Swapping side chains on a minibinder for peptide deformylase

The target is peptide deformylase from a Bacillota bacterium: MAVRDIKKFGDPVLRFKVQPVKAFNAETIKILEDMAETMEHYKGVGLAAPQIGLNLALVVIRPGEDFPVFEFINPRITSCSGEEIDVEGCLSVAGIFGEVPRCTQVEMDYQDRKGRRKVLNTSGFFARIIQHELDHLSGVLFVDKVINFVSGEE

The starting binder is a helical miniprotein of 82 residues: RVREALRRRNSAYGPELVDRLRDLSRRLAREGRTAEAEEVERVKEELVEVTVAALENTEAGLRLYERYEPEIEDVLERYGLI

A model of the two together, with the target as the first chain:
Amino acid sequence: MAVRDIKKFGDPVLRFKVQPVKAFNAETIKILEDMAETMEHYKGVGLAAPQIGLNLALVVIRPGEDFPVFEFINPRITSCSGEEIDVEGCLSVAGIFGEVPRCTQVEMDYQDRKGRRKVLNTSGFFARIIQHELDHLSGVLFVDKVINFVSGEE
Amino acid sequence: RVREALRRRNSAYGPELVDRLRDLSRRLAREGRTAEAEEVERVKEELVEVTVAALENTEAGLRLYERYEPEIEDVLERYGLI
């Protein structure tokens, strides 16, 4: 496992549409493991593959210190409802925080490490993280959706 | 309440509640209420297990919740978390 460099705002890789993962092999698993270690090292709650320079539909999320890392391959939101505004930040946009409207409930399909189709329904903070990370897979950054920037208070 | 969220496949209900239980456990420990802190910590770990199981399979999460339900619900009610 290795910590990867985080790509920063302005890097073109953050703006491209990713390619789906077709091979469910040791290389894909290694990338997921590196993403998880990178996310943990920088104390993030989520990371998408474009943030480490890879145009792949891979996301990792750890919603709290008591939870494992969740891995999502080829994720796609299939249903989204409700609205809540809350503050977001991003490892690729250091020091910038802002209020972003998101759906409060999402349904998402995805694949696991063996390529098996899975469905997840979730709400609240986890749903917010999912929407944030999946935006990265379409070249969208949270700053594109901020309605009010906040001071750098943490 | 947790059972209802699991039936709706609302797997995020657990993470928010887990954070509150962790904070409660730490507060009780700081106050010297060690037995209570340990009880809350056990319930937190059970809720984590239920939440993880439910993300992979809603029915598995429900079965596991039913196993832990008396302990989880008692603590949640006693400390006003539900």
């Amino acid at each position: 496992m290795a910590v990867r460099d985080i790509k920063k705002f302005g890097d073109p890789v953050l703006r491209f549409k990713v390619q789906p993962v077709k091979a469910f092999n040791a290389e894909t698993i290694k990338i997921l493991e590196d993403m998880a270690e990178t996310m943990e090292h920088y104390k993030g709650v989520g990371l998408a593959a474009p943030q480490i320079g890879l145009n792949l539909a891979l996301v990792v999320i750890r919603p709290g210190e008591d939870f494992p890392v969740f891995e999502f391959i080829n994720p796609r939101i299939t249903s989204c409802s409700g609205e809540e505004i809350d503050v977001e930040g991003c490892l690729s946009v250091a020091g910038i925080f802002g209020e972003v409207p998101r759906c409060t409930q999402v349904e998402m399909d995805y694949q696991d490490r063996k390529g098996r189709r899975k469905v997840l329904n979730t709400s609240g903070f986890f749903a917010r993280i999912i929407q944030h990370e999946l935006d990265h897979l379409s070249g969208v950054l949270f700053v594109d959706k901020v309605i009010n920037f906040v001071s750098g208070e943490e | 309440r947790v059972r209802e969220a699991l039936r709706r496949r609302n797997s995020a209900y657990g993470p928010e509640l887990v954070d509150r239980l962790r904070d409660l456990s730490r507060r009780l420990a700081r106050e010297g209420r060690t037995a209570e802190a340990e009880e809350v910590e056990r319930v937190k770990e059970e809720l984590v297990e239920v939440t993880v199981a439910a993300l992979e399979n809603t029915e598995a999460g429900l079965r596991l919740y039913e196993r832990y339900e008396p302990e989880i619900e008692d603590v949640l009610e006693r400390y006003g978390l539900i």

The site has two neighboring parts. One is a target loop running from Pro63 to Pro68, where the acidic Glu65 and Asp66 sit beside the aromatic Phe67, with Phe70 on the strand that follows. The other is a strand from Lys118 to Ser123, with Gln105 and the helical Phe126 nearby. The binder faces this surface with its second and third helices and the short loop before them.

Every structure and every outcome described here comes from computational prediction, and none from measurement. Each candidate is made from the template, meaning the best design so far, and is compared with it.

The first candidate swaps binder Arg9 to Gln, Ser11 to Tyr and Val48 to Arg. Arg9 rests against the target's Asn121, Ser11 grazes Asn121 and Thr122, and Val48 lies on Asp66 and Phe67. This combination ranks far worse. The prediction finds no reliable placement for the binder, so there are no new contacts to read. A bulky ring beside the strand or a charge against Phe67 could each be disruptive, but their effects cannot be separated. The starting design remains the template.

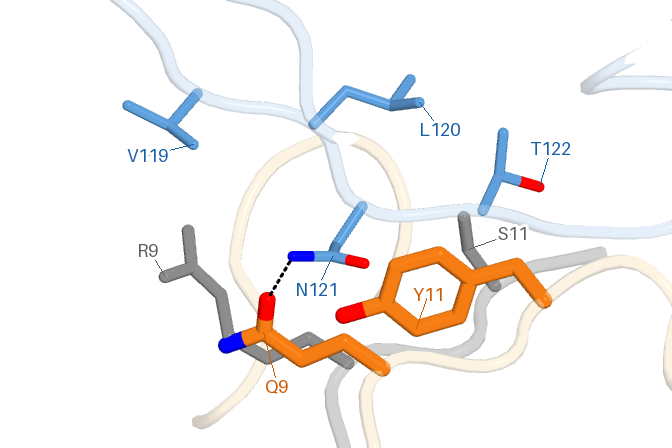
Ser11 to Tyr and Arg9 to Gln beside target residues Val119 to Thr122, with old side chains in gray, new ones in orange and the target in blue. Each close-up shows one of several predicted models, with close polar atoms joined by dashes; the text counts only contacts that most of the models share.

Next come Arg7 to Glu, Pro15 to Phe and Val52 to Ile. Arg7 has no lasting contact with the target, while Pro15 in the second helix touches Phe67 and Val52 in the third touches Pro68. Computed binding goes up by a large margin, and all three swaps enter the template.

Phe15 reaches the target's Pro63 and Phe126 as well as Phe67, Ile52 covers both Phe67 and Pro68, and Glu7 stays out of contact. Hydrogen bonds also appear from the binder's Arg9 backbone to Gln105, and from Ser11 and the Ala12 backbone to Ser123, while Val48 loses touch with Asp66. The larger nonpolar side chains probably fill the space around the target's rings and help seat the binder against the strand, though no single swap can claim the gain.

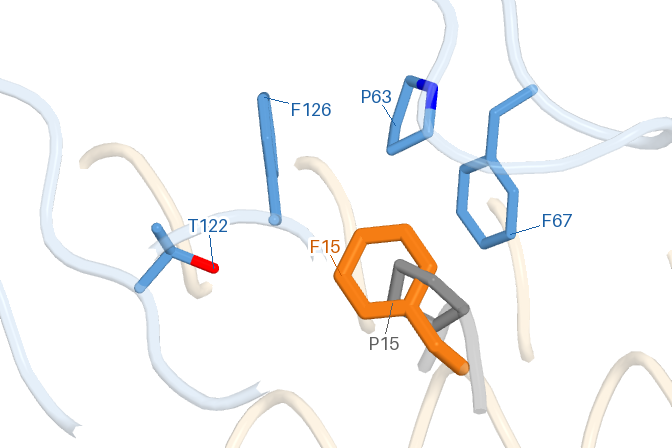
Pro15 to Phe, with the target's Pro63, Phe67, Thr122 and Phe126.

Another candidate changes Asn10 to Tyr, Ser11 to Gln and Ile52 to Met. In the template, Asn10 only brushes the target's Ser123, Ser11 hydrogen bonds with Thr122 and Ser123, and Ile52 sits on Phe67 and Pro68. The calculation strongly disfavors the set, and it is dropped. Tyr10 finds no stable partner, Gln11 keeps just its backbone bond to Ser123, and the bond from Arg9 to Gln105 disappears. Met52 holds the old contacts and adds Phe70. The lost contacts cluster along the strand, which may have little room for larger residues, but the methionine cannot be cleared of blame.

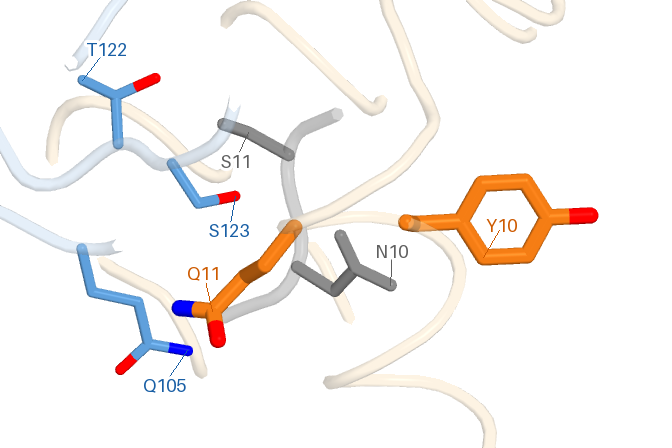
Ser11 to Gln and Asn10 to Tyr, near the target's Gln105, Thr122 and Ser123.

The following swaps are Ala12 to Gln, Val48 to Arg and Leu55 to Ser. Ala12 bonds to the target's Ser123 through its backbone, and Val48 leans on Phe67. Leu55, in the third helix, nestles among Phe70, Leu120, Thr122 and Phe126, and its backbone hydrogen bonds to that of Asn121. Predicted binding falls sharply, so the template stands.

Gln12 keeps its backbone bond and gains contacts with Gly124 and Phe125. Arg48 touches Asp66 and Phe67, and the binder's Glu45 ends up near the like-charged Asp66. Ser55 merely skims the strand, having lost both the aromatic contacts and the backbone bond. Emptying that nonpolar hollow is a plausible cause, although the other swaps may contribute.

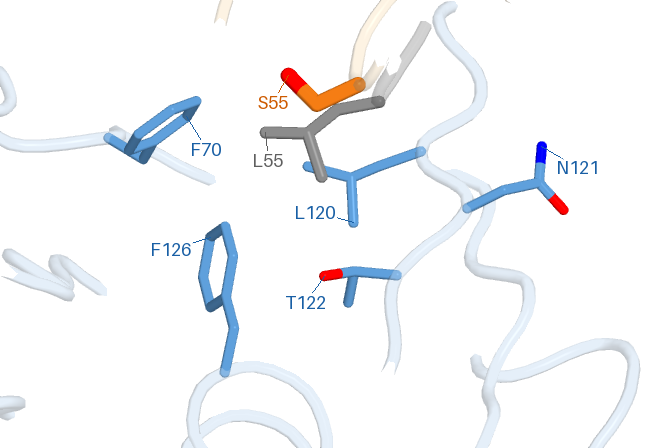
Leu55 to Ser among the target's Phe70, Leu120, Asn121, Thr122 and Phe126.

A single swap follows, Glu38 to Ala, at a position in the third helix that makes no regular contact with the target. The ranking hardly moves, and the swap is not kept. Alanine makes no contact either, so this charge seems to matter little to the interface.

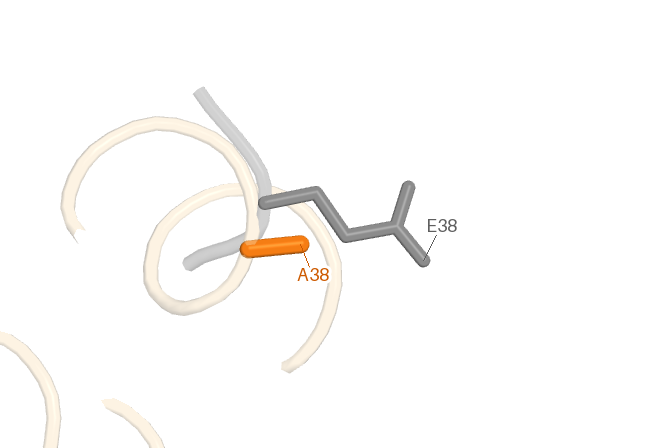
Glu38 to Ala, with no target residue close enough to draw.

Glu45 to Lys reverses a charge farther along the same helix, where the template's glutamate has no consistent target partner. Computed binding stays about level, leaving the template as it is. A lysine might be expected to suit the acidic loop, but Lys45 forms no lasting contact with it. An opposite charge in the general neighborhood is apparently not enough.

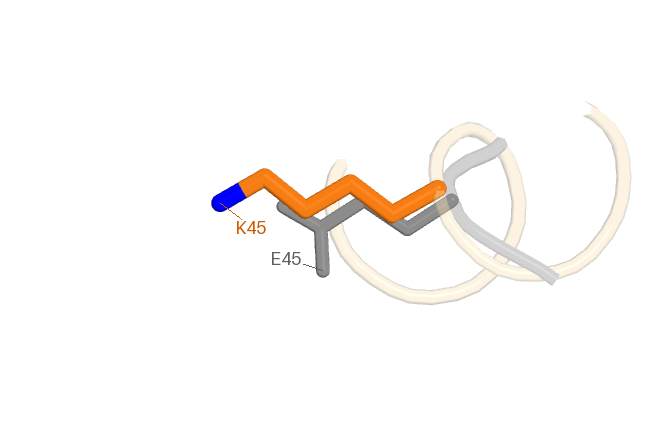
Glu45 to Lys, with no target residue within drawing range.

Then comes Leu55 to Met on its own. The leucine is the one lying among the target's Phe70, Leu120, Thr122 and Phe126. This candidate ranks better and becomes the template. Met55 keeps Phe70, Thr122, Phe126 and the backbone bond to Asn121, and it now lies against Asn121 in place of Leu120. The binder's Ile52 also gains contact with Phe70. Methionine is unbranched and flexible, and its sulfur sits comfortably beside aromatic rings, so it probably fits this hollow more closely while still filling it.

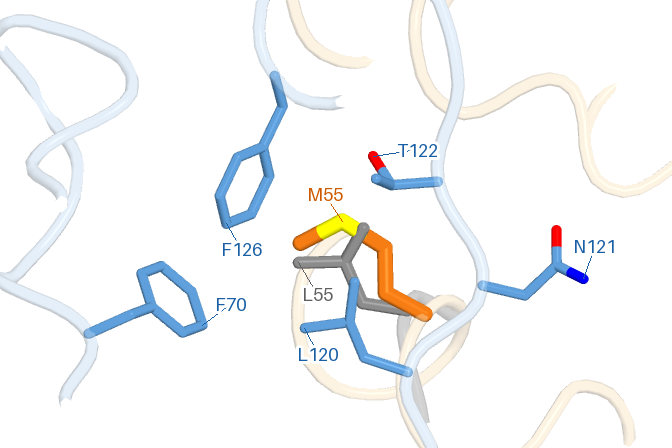
Leu55 to Met, surrounded by the target's Phe70, Leu120, Asn121, Thr122 and Phe126.

At the same position, Met55 to Ala replaces the side chain that touches Phe70, Asn121, Thr122 and Phe126. The result ranks far worse, and methionine stays. Ala55 retains the backbone bond to Asn121 but otherwise touches only Leu120. Because this swap is made alone, it shows that the backbone bond is insufficient in the model. The position seems to need a nonpolar side chain long enough to reach the phenylalanines, which also fits the earlier serine result.

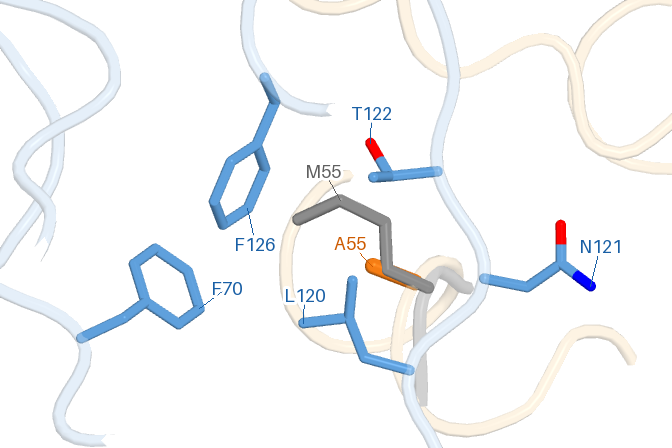
Met55 to Ala, shown with the target's Phe70, Leu120, Asn121, Thr122 and Phe126.

The next candidate combines Arg20 to Gly in the second helix, Glu39 to Arg in the third and Asn57 to Ser in the loop after it. None of the old residues is in sustained contact with the target. The calculation is essentially indifferent, and nothing is carried forward. The replacements are equally detached, which probably explains the flat result.

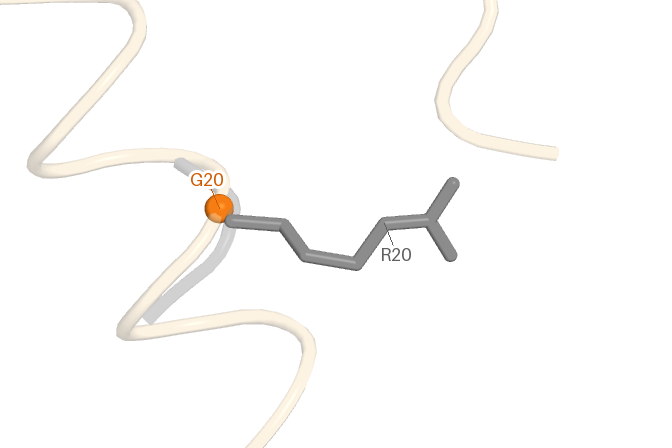
Arg20 to Gly, with no target residue near enough to show.

Arg20 to Gly appears again, now with Leu62 to Ile and Glu71 to Asp in the binder's fourth helix. All three positions lack a regular target partner. This one ranks about even with the template, which is retained. The new residues form no contacts, and the fourth helix appears to tolerate these conservative swaps.

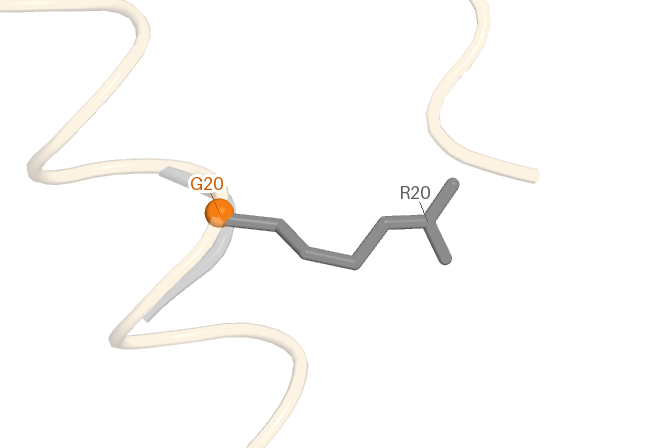
Arg20 to Gly in this candidate, with no target residue in drawing range.

A further set joins Arg20 to Gly with Pro70 to Arg and Glu77 to Arg, the latter two in the binder's fourth helix. Again the original residues do not engage the target. There is no clear change in computed binding, and the template holds. Neither new arginine finds a partner, so added positive charge on this helix seems to offer little.

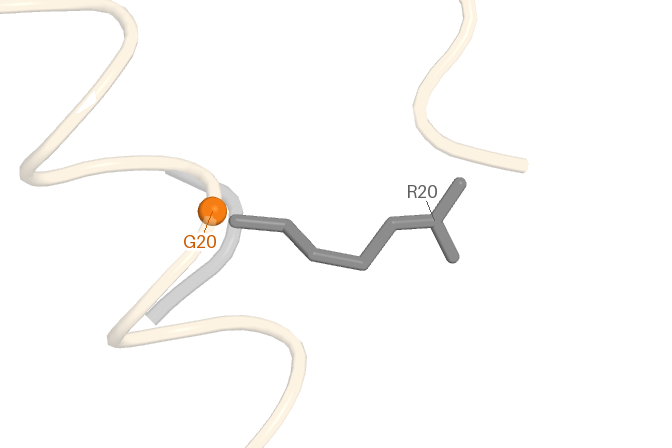
Arg20 to Gly once more, with no target residue close enough to appear.

Arg1 to Ser at the binder's amino terminus is then tried with Gly14 to Leu in the second helix and Glu39 to Arg. None of these has a persistent target contact in the template. The calculation favors this candidate, and all three swaps are carried forward. The new residues also stay off the target, so the contacts do not explain the gain. Leucine suits a helix better than glycine and might steady the stretch bearing Phe15, but that is a guess about a swap never tested alone.

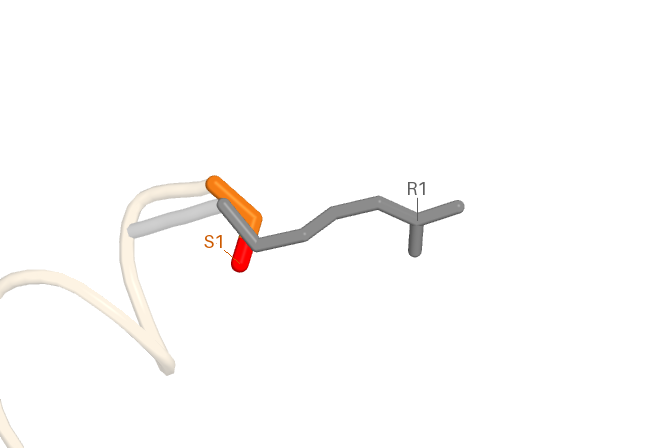
Arg1 to Ser, with no target residue near enough to draw.

Ser11 to Ala removes the hydroxyl from a binder residue that hydrogen bonds with the target's Thr122 and Ser123. The candidate ranks about the same, and serine is kept. Ala11 rests on Thr122 and preserves the backbone bond to Ser123, while Arg9 loses its contact with Asn121. The hydroxyl therefore looks dispensable. Given the candidates with tyrosine and glutamine here, small size may matter more than side-chain hydrogen bonding.

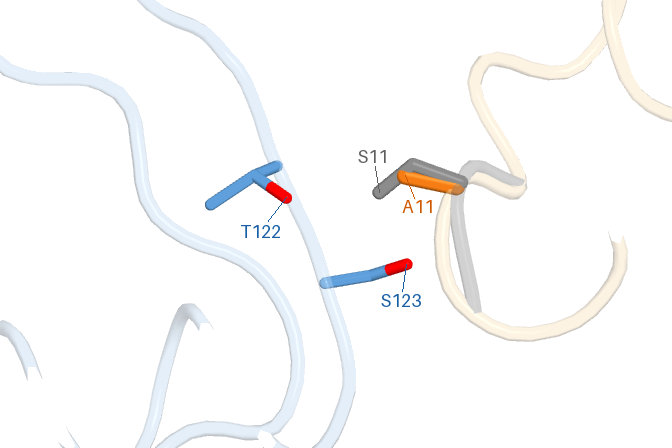
Ser11 to Ala beside the target's Thr122 and Ser123.

Next are Arg9 to Asn, Arg22 to Asp and Arg26 to Tyr. Arg9 touches the target's Asn121 and bonds to Gln105 through its backbone. In the second helix, Arg22 forms salt bridges with Glu65 and Asp66, and Arg26 forms one with Glu65. Computed binding goes down, and the swaps are discarded. Asn9 keeps both of the arginine's interactions, but Asp22 puts a negative charge near Asp66 and Tyr26 loses hold of the target. Trading attraction for repulsion at the acidic loop is the likeliest reason.

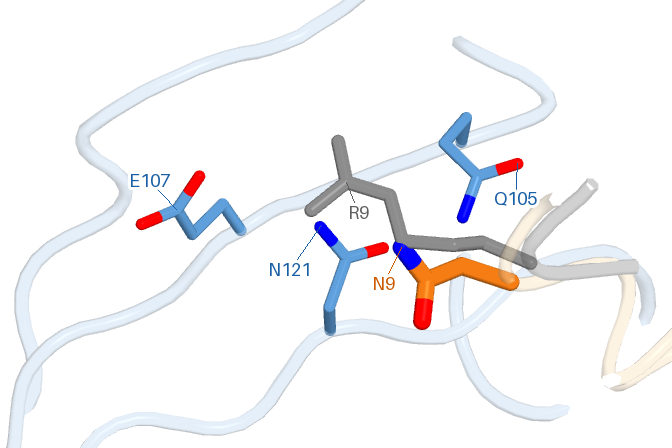
Arg9 to Asn, with the target's Gln105, Glu107 and Asn121.

Another candidate takes Phe15 to Thr, Val18 to Tyr and Arg22 to Gly, all along the second helix. Phe15 contacts the target's Pro63, Phe67 and Phe126, Val18 lies on Asp66 and Phe67, and Arg22 pairs with Glu65 and Asp66. It is heavily disfavored, and the template is unchanged. No dependable bound arrangement emerges. Losing the ring, crowding Phe67 and removing the salt bridges are all possible causes.

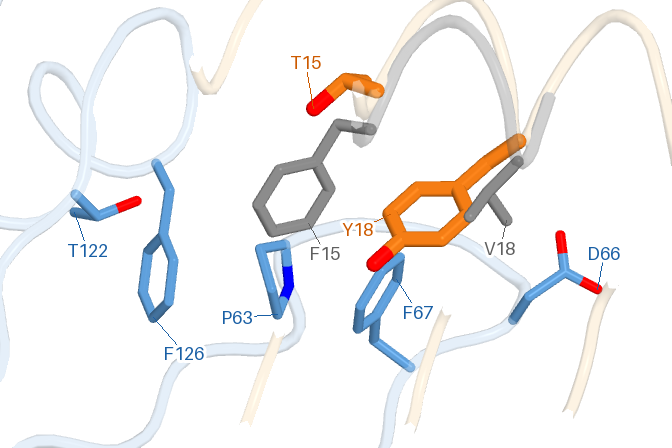
Phe15 to Thr and Val18 to Tyr, laid onto the template's pose near the target's Pro63, Asp66, Phe67, Thr122 and Phe126.

Asn10 to His, Ala12 to His and Ile52 to Val are tried together. Asn10 lightly touches the target's Ser123, Ala12 rests on Ser123 and bonds to it through its backbone, and Ile52 spans Phe67, Pro68 and Phe70. This candidate ranks worse and is set aside. His10 only grazes Gln105 and Ser123. His12 keeps the backbone bond, adds a side-chain bond to Ser123 and touches Gly124, while Val52 no longer reaches Pro68. The reduced nonpolar contact may outweigh the new bond, though the histidines could carry a cost of their own.

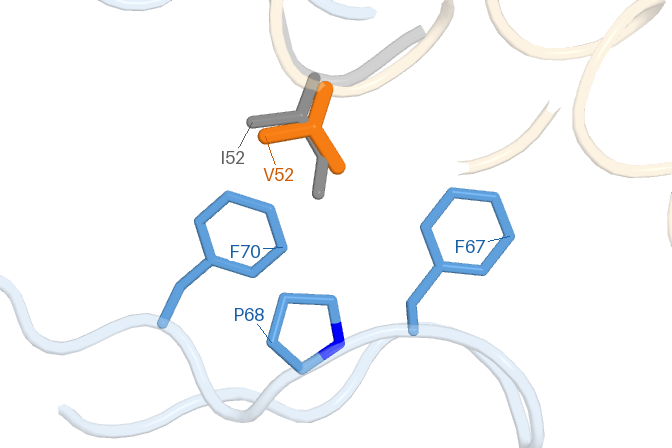
Ile52 to Val against the target's Phe67, Pro68 and Phe70.

The best design overall carries Arg1 to Ser, Arg7 to Glu, Gly14 to Leu, Pro15 to Phe, Glu39 to Arg, Val52 to Ile and Leu55 to Met. It ranks far better than the start, and its interface is predicted with confidence.

Its sequence is: SVREALERRNSAYLFELVDRLRDLSRRLAREGRTAEAERVERVKEELVEVTIAAMENTEAGLRLYERYEPEIEDVLERYGLI

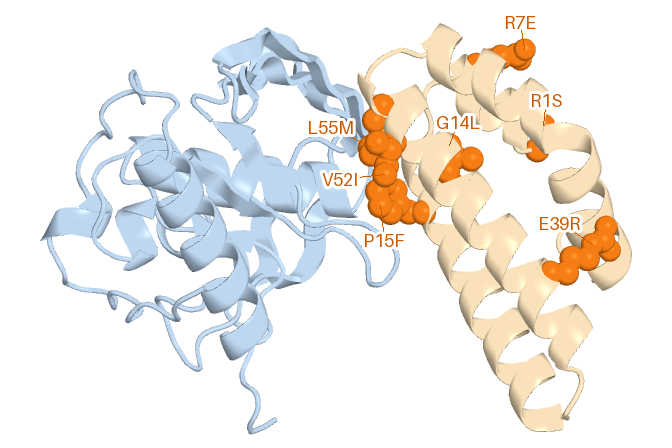
The whole final complex, with the target in pale blue, the binder in pale orange and side chains that differ from the start as orange spheres.

Against this target, the predictions favor nonpolar side chains fitted around Phe67, Phe70 and Phe126. The firmest evidence is at binder position 55, where methionine beats leucine and alanine fares far worse. Phenylalanine at 15 and isoleucine at 52 are supported as part of a group, with Val18, Val48 and Thr51 completing the cover over Phe67.

Along the target's Asn121 to Ser123 and Gln105, the favored designs make backbone hydrogen bonds from binder positions 9, 11, 12 and 55, with small residues at 11 and 12. Facing Glu65 and Asp66, they keep positive charge at Arg22, Arg26 and Lys44. The calculations argue against shortening position 55 and, less directly because those swaps came in groups, against bulky residues at 10 to 12, arginine at 48 and an acid at 22. Swaps away from the interface mostly leave predicted binding where it was.